# Interface edits in a minibinder designed against arsenate reductase

The target is arsenate reductase from Pseudomonadota.

Target sequence: MSLTIYHNPKCSKSRATLAIIREAGIEPTIVEYLNTPLTVAEIKRLLMESELSPFDAIRKEVDVYQQYIANQTLTDDEIIELIATYPALLNRPFVSGPKGAKLCRPPELVKALL

Starting binder sequence: NNQQGGTPAQRRRRYRRRRANRYYRQAKLMKRALRENGLASLFPHEEDMEDFIEDILDPIDAAIERAEERAEQQ

Folding the sequences together gives this model.
Amino acid sequence: MSLTIYHNPKCSKSRATLAIIREAGIEPTIVEYLNTPLTVAEIKRLLMESELSPFDAIRKEVDVYQQYIANQTLTDDEIIELIATYPALLNRPFVSGPKGAKLCRPPELVKALL
Amino acid sequence: NNQQGGTPAQRRRRYRRRRANRYYRQAKLMKRALRENGLASLFPHEEDMEDFIEDILDPIDAAIERAEERAEQQ
Repeated sequence: MSLTIYHNPKCSKSRATLAIIREAGIEPTIVEYLNTPLTVAEIKRLLMESELSPFDAIRKEVDVYQQYIANQTLTDDEIIELIATYPALLNRPFVSGPKGAKLCRPPELVKALL
Repeated sequence: NNQQGGTPAQRRRRYRRRRANRYYRQAKLMKRALRENGLASLFPHEEDMEDFIEDILDPIDAAIERAEERAEQQ
């Protein structure tokens, strides 16, 4: 079984999710998405597999949300482009694998992918 | 339902946006309060403080959504 975690090591939920995966005996592929930003195509696939709209996948407490999204009517594609441009906008952590993908907030949601 | 017209999809988008904008304002107020009370130093990185705030706000946001849904069903 091959899992990928889109990881922010400074985020406690991202660390907790990784710990749950490892406790299940799985070593996931770790993508530090703030350092290696996802492409538009990767973001689209991740959102489709997670069954989330782009708006549901962004962090609403960050300044980038206020600057570019809060007071505008944007299409899903425009939001995806913003995520690719400003990786900190992506909520975390996403985990993907053979059973699909999930935004693991709370971390226990990752169990559905194990 | 917010008294403005539009399709059901348009009304859901407006509700979703208002809810997200409230969340943003609440997060900024909490961050300011932590800083003004000298508590920001409890967090080694800004991301740690933001994650702490999110832990508090996410369940509050969910509870507000449930309360708004109940109010609509009167």

Structures and binding changes alike come from a prediction model's assessment of each variant, not from measurement.

## 1. A27L

A27L comes out far behind the starting design in the prediction. Ala27, in the binder's first helix, rests against target Glu61, whereas the leucine variant has no reliable binding pose. The larger side chain may be hard to accommodate so close to the target.

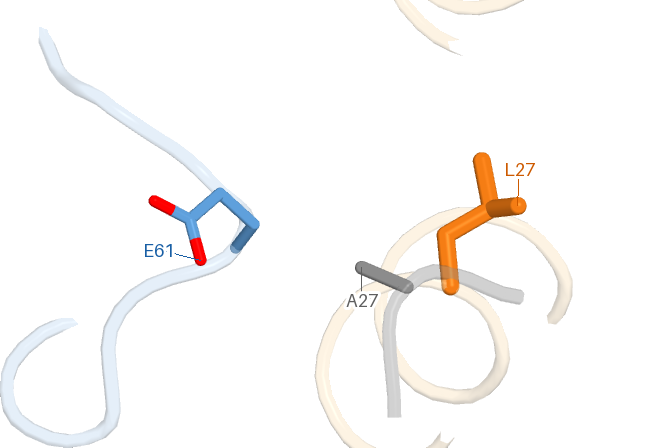
A27L overlaid on the earlier pose beside target Glu61, with the old side chain gray, the new one orange and target residues blue. In every panel, a dashed line is a polar contact in that particular model; the text goes by what most predictions agree on, which may be fewer bonds.

## 2. E50F

With E50F, predicted affinity increases. Glu50, in the binder's second helix, forms a salt bridge with target Arg59 but also lies near the like-charged Glu61. Phenylalanine only grazes these residues and target Arg92, so relief of repulsion is a likelier explanation than new packing. Binder Lys31 also gains a hydrogen bond to the Glu61 backbone. The edit is carried forward.

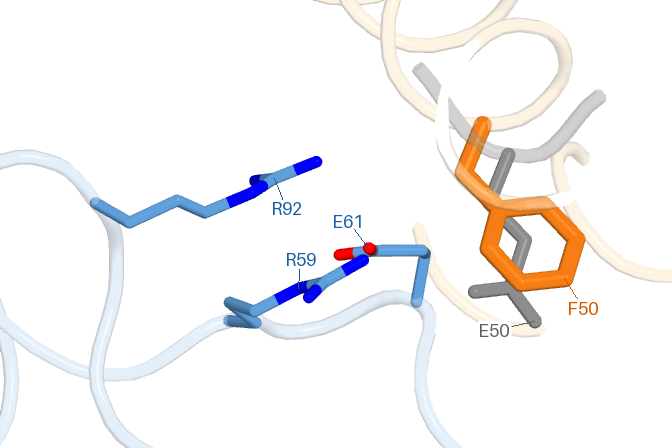
E50F with target Arg59, Glu61 and Arg92.

## 3. M30L, H45Y and E54Q

The variant with M30L, H45Y and E54Q is superior by the score and becomes the best design so far. Binder position 30 has no consistent target contact with either residue, and loop residue Tyr45 lies against target Lys10 as histidine did.

The clearest change is in the second helix. Glu54 pairs with target Arg59, Arg92 and Arg105 but sits close to Glu61. Neutral Gln54, whose amide can both donate and accept hydrogen bonds, bonds to Glu61, Asn91, Arg92 and Arg105. This plausibly suits a patch of mixed charge, although no edit is tested alone.

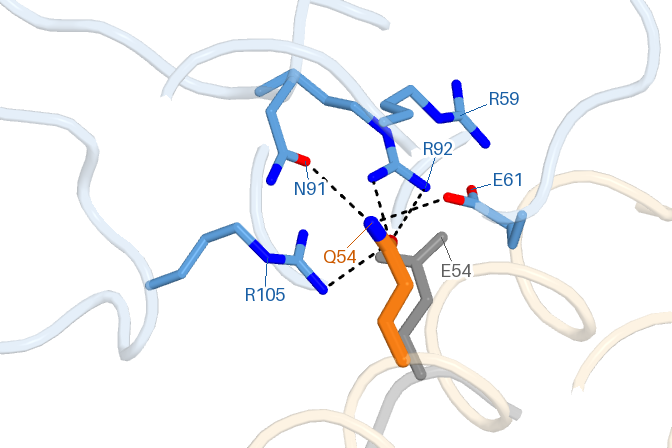
E54Q with target Arg59, Glu61, Asn91, Arg92 and Arg105.

## 4. Y23R, F50E and Q54E

Predicted binding is greatly reduced by Y23R, F50E and Q54E together. Binder Arg23 replaces tyrosine's packing on target Lys60 and Glu61 with a salt bridge to Glu61. The restored Glu50 pairs with target Arg59, and Glu54 with Arg92 and Arg105, but Gln54's hydrogen bonds are lost and a negative charge again adjoins Glu61. Extra salt bridges evidently do not guarantee a better prediction.

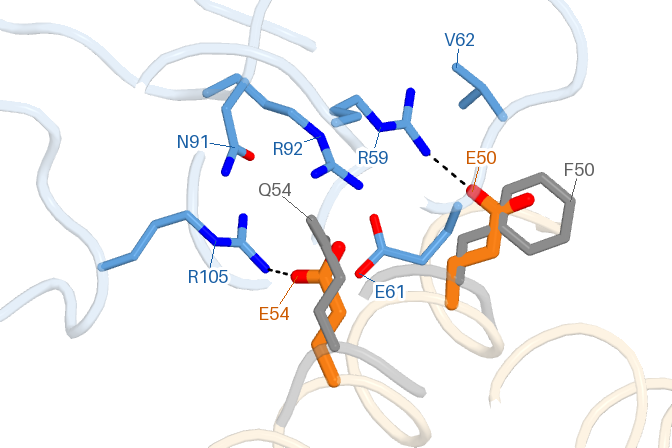
Q54E and F50E with target Arg59, Glu61, Val62, Asn91, Arg92 and Arg105.

## 5. Y24W, A27L and K31R

Combining Y24W, A27L and K31R sharply decreases predicted affinity. Tyr24, in the binder's first helix, contacts target Lys60, Glu61, Val62, Tyr65 and Gln66 and hydrogen-bonds to Asp63. Tryptophan gains a bond to the Lys60 backbone but loses Val62 and Asp63. Binder Leu27 still touches Glu61, while Arg31 loses lysine's backbone bond. Since A27L is already unfavorable alone, the cost of the other edits is uncertain.

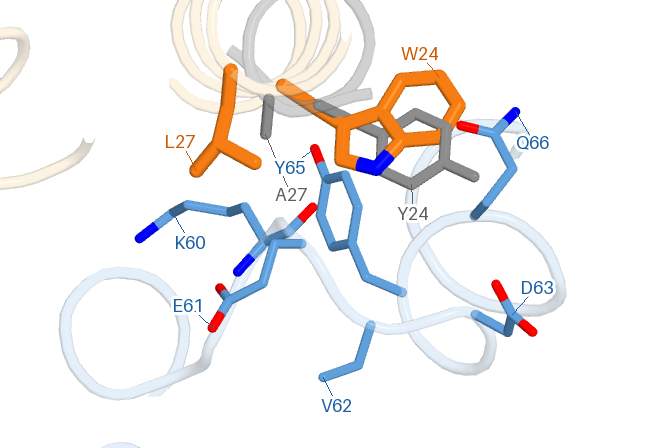
Y24W and A27L with target Lys60, Glu61, Val62, Asp63, Tyr65 and Gln66.

## 6. D48Q, Q54Y and D58E

D48Q, Q54Y and D58E, all in the second helix, give a markedly inferior score, and the model cannot place the binder with confidence. In the best design so far, Asp48 bonds to the target's Ser12 backbone and pairs with Arg15, while Asp58 only brushes Arg105. A bulky ring at position 54 may disrupt glutamine's hydrogen bonds, but the effects cannot be separated.

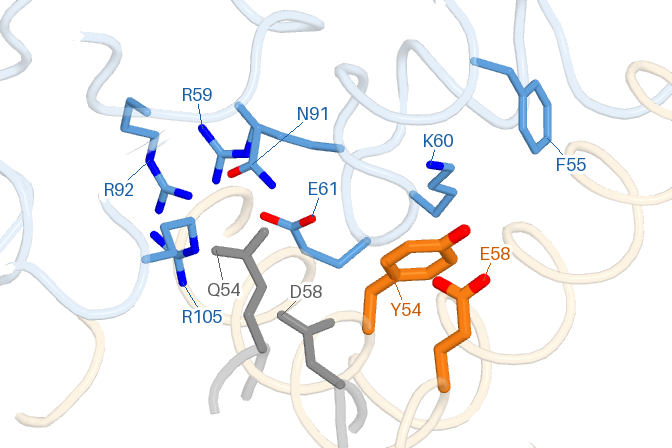
Q54Y and D58E overlaid on the earlier pose, with target Phe55, Arg59, Lys60, Glu61, Asn91, Arg92 and Arg105.

## 7. E47R and D48M

The pair E47R and D48M falls well behind in the prediction, with no dependable pose. Binder Glu47 hydrogen-bonds to target Asn8 and forms salt bridges with Arg59 and Arg92, so an arginine here probably turns attraction into repulsion. Methionine also removes the charge that binder Asp48 offers target Arg15.

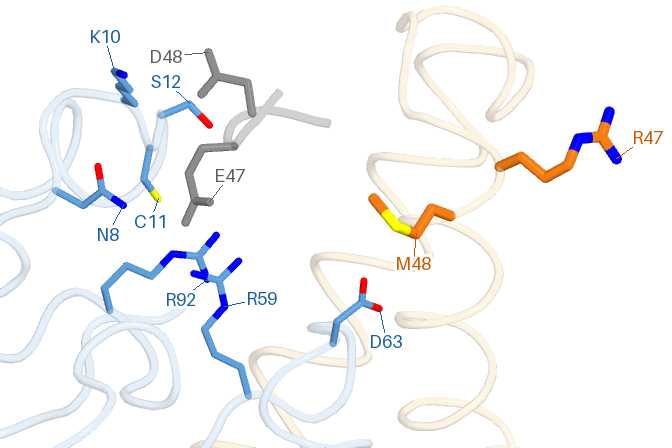
E47R and D48M overlaid on the earlier pose, with target Asn8, Lys10, Cys11, Ser12, Arg59, Asp63 and Arg92.

## 8. N21I, E47W and D51W

With N21I, E47W and D51W, predicted affinity drops steeply and the binder's placement becomes uncertain. Binder Asn21 hydrogen-bonds to target Tyr65 and the Ala70 backbone, which isoleucine's side chain cannot do. The tryptophans replace two acids facing basic target residues: Glu47 at Arg59 and Arg92, and Asp51 at Lys13 and Arg105. Lost polar contacts and added bulk could both contribute.

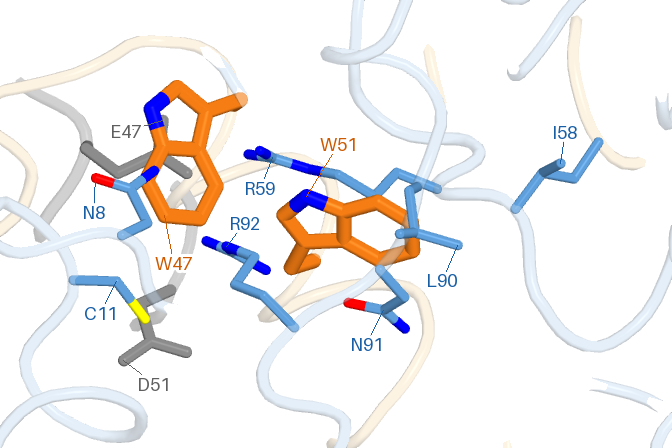
D51W and E47W overlaid on the earlier pose, with target Asn8, Cys11, Ile58, Arg59, Leu90, Asn91 and Arg92.

## 9. D48Y and F50L

Predicted binding is improved by D48Y with F50L, and both edits are kept. Binder Tyr48 gives up aspartate's contacts with target Ser12 and Arg15 and lies against Lys10, whose long aliphatic chain can support an aromatic ring. Leu50 packs against target Glu61, where phenylalanine had come to touch Val62.

Elsewhere, binder Arg16 and Asp58 gain salt bridges with target Asp56 and Arg105, respectively, and binder Arg17 adds a bond to the target's Ile69 backbone. The gain may therefore reflect a small resettling of the whole interface.

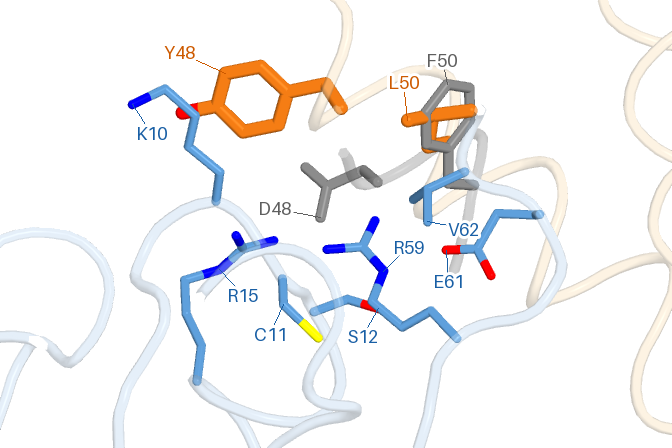
D48Y and F50L with target Lys10, Cys11, Ser12, Arg15, Arg59, Glu61 and Val62.

## 10. Y24F and L50F

Y24F with L50F is far inferior by the score to the best design so far, and no clear pose emerges. Phe24 lacks the hydroxyl that lets tyrosine bond to target Asp63. Phenylalanine at binder position 50 was tolerated earlier, which casts suspicion on Y24F, although it may fit less well alongside Tyr48.

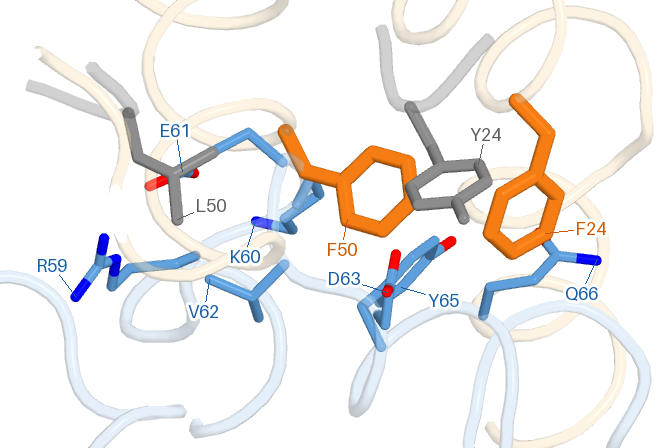
Y24F and L50F overlaid on the earlier pose, with target Arg59, Lys60, Glu61, Val62, Asp63, Tyr65 and Gln66.

## 11. D51V

D51V alone causes a large decrease in predicted affinity, leaving the pose unresolved. Binder Asp51 sits against target Cys11 and hydrogen-bonds to both the side chain and backbone of Ser12. Valine's nonpolar side chain can make neither bond, which probably accounts for the loss.

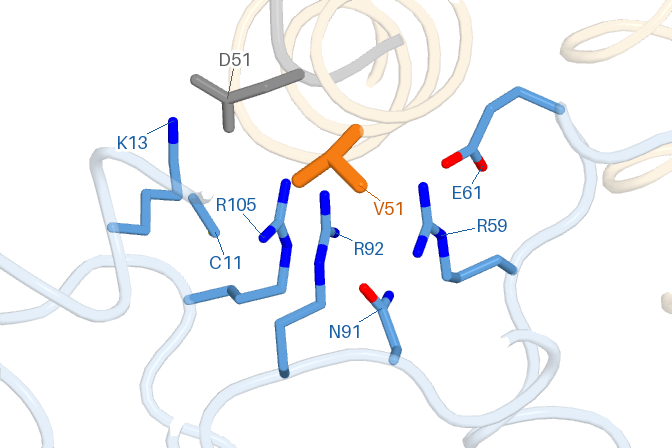
D51V overlaid on the earlier pose, with target Cys11, Lys13, Arg59, Glu61, Asn91, Arg92 and Arg105.

## 12. A20W and Y24F

Together, A20W and Y24F come out far behind in the prediction, without a trustworthy pose. Binder Ala20 nestles among target Phe55, Lys60 and Tyr65, where tryptophan is likely too large. The hydroxyl of binder Tyr24 is again missing, so either edit could be responsible.

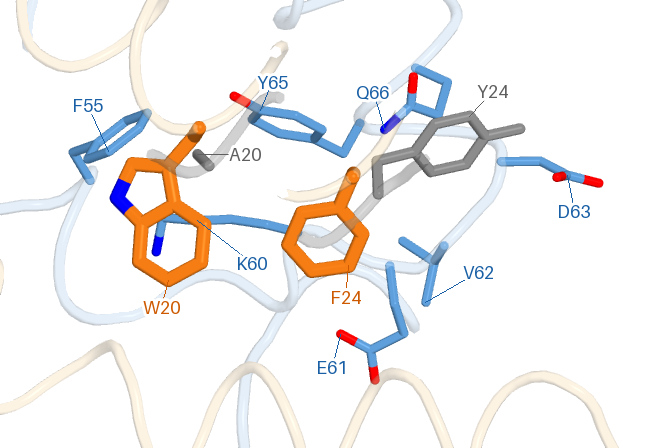
Y24F and A20W with target Phe55, Lys60, Glu61, Val62, Asp63, Tyr65 and Gln66.

## 13. D55Y

For D55Y, predicted binding is strongly reduced and no convincing complex forms in the model. Asp55, in the binder's second helix, makes a salt bridge with target Lys13. Tyrosine removes the charge and adds bulk, suggesting that a small acid suits this site better.

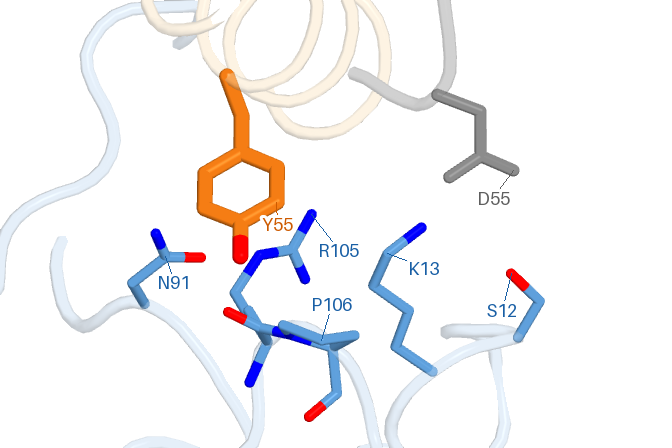
D55Y overlaid on the earlier pose, with target Ser12, Lys13, Asn91, Arg105 and Pro106.

## 14. Y24I and D58Q

The variant carrying Y24I and D58Q is much inferior by the score, and its binding mode is uncertain. Isoleucine lacks the broad ring and hydroxyl that binder Tyr24 presents to the target, while neutral Gln58 cannot keep the salt bridge to target Arg105. Both losses may matter.

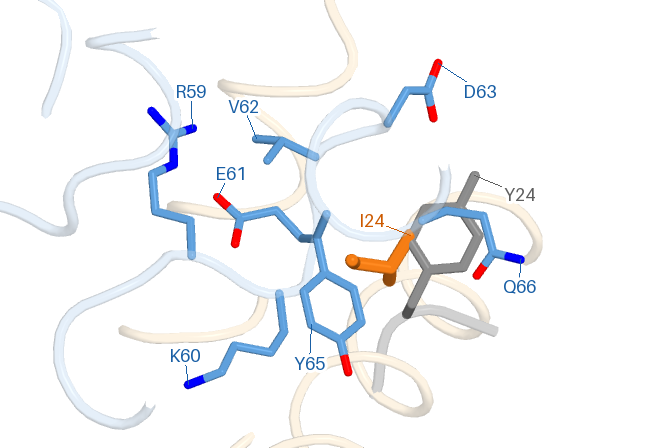
Y24I overlaid on the earlier pose, with target Arg59, Lys60, Glu61, Val62, Asp63, Tyr65 and Gln66.

## 15. Y24L and D55H

Predicted affinity decreases greatly with Y24L and D55H, which yield no reliable pose. Binder Leu24 cannot hydrogen-bond to target Asp63, and His55 lacks the negative charge that pairs with target Lys13. The result is consistent with earlier substitutions at both positions but isolates neither.

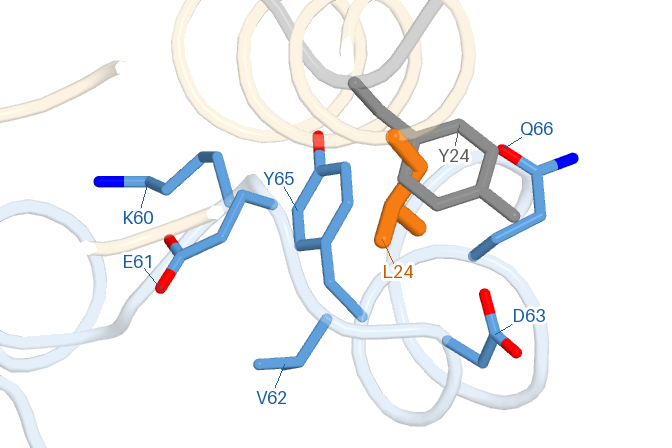
Y24L overlaid on the earlier pose, with target Lys60, Glu61, Val62, Asp63, Tyr65 and Gln66.

## 16. D51T

D51T trails the best design so far by a wide margin in the prediction, and the binder is not confidently placed. Threonine can hydrogen-bond, but it is neutral and branched near the backbone. Taken with D51V, this suggests that the site around target Ser12 favors aspartate's charge or shape, and that polarity alone is insufficient.

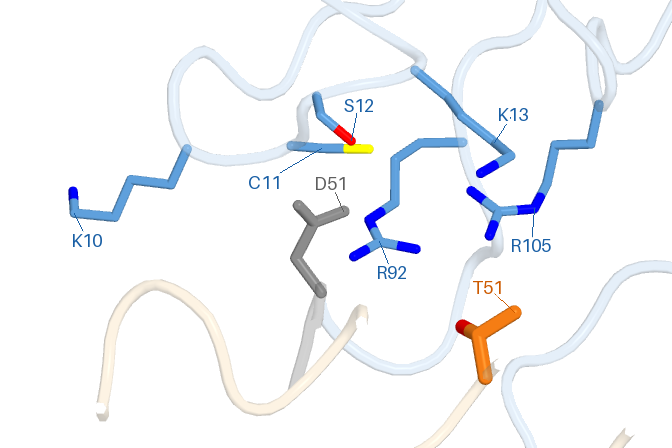
D51T overlaid on the earlier pose, with target Lys10, Cys11, Ser12, Lys13, Arg92 and Arg105.

## 17. R17Y

With R17Y, predicted binding is substantially reduced and the pose becomes doubtful. Arg17, in the binder's first helix, hydrogen-bonds to the backbone of target Ile69, Ala70 and Gln72. Its guanidinium group can serve several carbonyls at once, which tyrosine's single hydroxyl is unlikely to match.

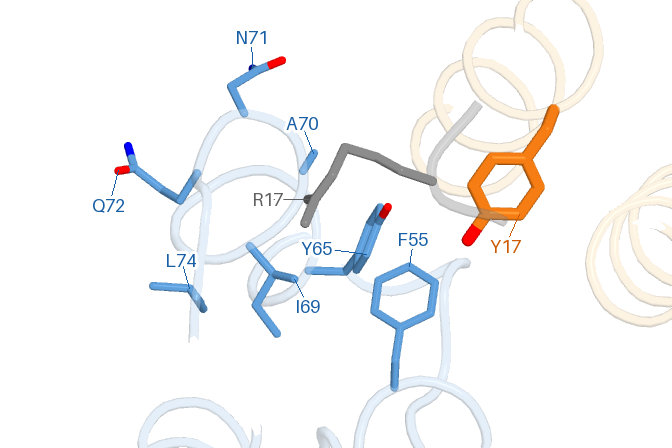
R17Y overlaid on the earlier pose, with target Phe55, Tyr65, Ile69, Ala70, Asn71, Gln72 and Leu74.

## 18. L50I

The L50I variant comes out far behind in the prediction and lacks a well-defined pose. Binder Leu50 only packs against target Glu61, so the contacts do not explain so large an effect. Isoleucine's branching next to the backbone may suit this helical position less well.

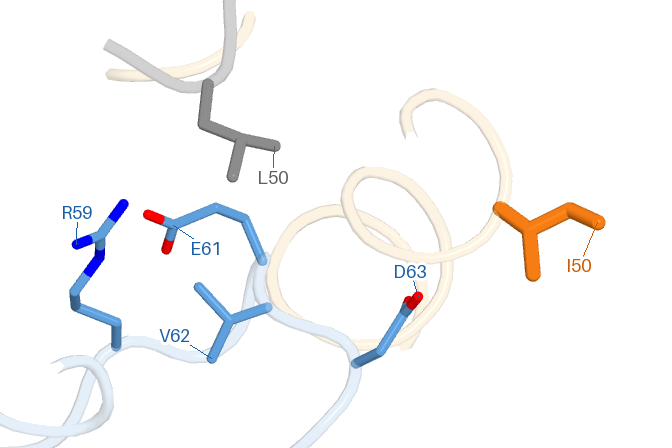
L50I overlaid on the earlier pose, with target Arg59, Glu61, Val62 and Asp63.

## 19. N21W, Y23N and Y48Q

N21W, Y23N and Y48Q together produce a large decrease in predicted affinity. Binder Trp21 touches target Asn71 but loses asparagine's bonds to Tyr65 and Ala70. Asn23 keeps contact with target Lys60 but not Glu61, and Gln48 scarcely reaches target Lys10. Binder Arg17 also loses its bonds to Ile69 and Gln72, suggesting that the first helix is less well anchored.

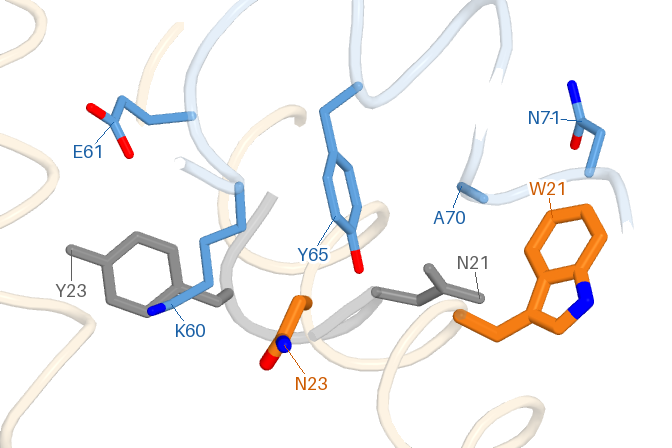
N21W and Y23N with target Lys60, Glu61, Tyr65, Ala70 and Asn71.

## The best design

The best design overall is variant 9, which carries M30L, H45Y, D48Y, E50L and E54Q. It is far superior to the start by the score, and its interface is predicted with confidence.

Final binder sequence: NNQQGGTPAQRRRRYRRRRANRYYRQAKLLKRALRENGLASLFPYEEYMLDFIQDILDPIDAAIERAEERAEQQ

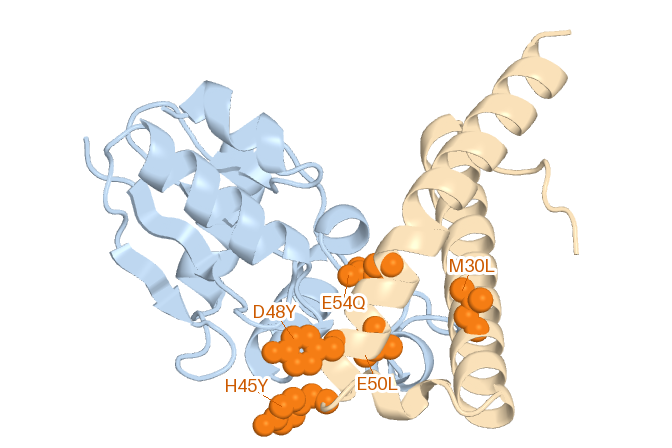
The final complex, with the target pale blue, the binder pale orange and side chains that differ from the start shown as orange spheres.

## What the predictions favor against this target

On the binder's first helix, the predictions favor Arg17 and Asn21 for hydrogen bonds around target Ala70, and small residues at the close-fitting positions 20 and 27. Tyr23 and Tyr24 cover target Lys60 and Glu61, with Tyr24 also bonding to Asp63. Every variant replacing Tyr24 fares much worse, though each carries other edits.

On the second helix, they favor acids at binder positions 47, 51, 55 and 58, facing the target's Ser12 and its basic residues Lys13, Arg59, Arg92 and Arg105. The evidence is most direct for Asp51 and Asp55. Beside target Glu61, neutral side chains are preferred: leucine at position 50 and glutamine at 54. Tyrosines at 45 and 48 pack against target Lys10, although neither is tested alone.

The predictions argue against negative charge at positions 50 and 54, extra bulk at 20 and 27, isoleucine at 50, and trading the hydrogen bonds of Arg17, Asn21 or Asp51 for hydrophobic surface.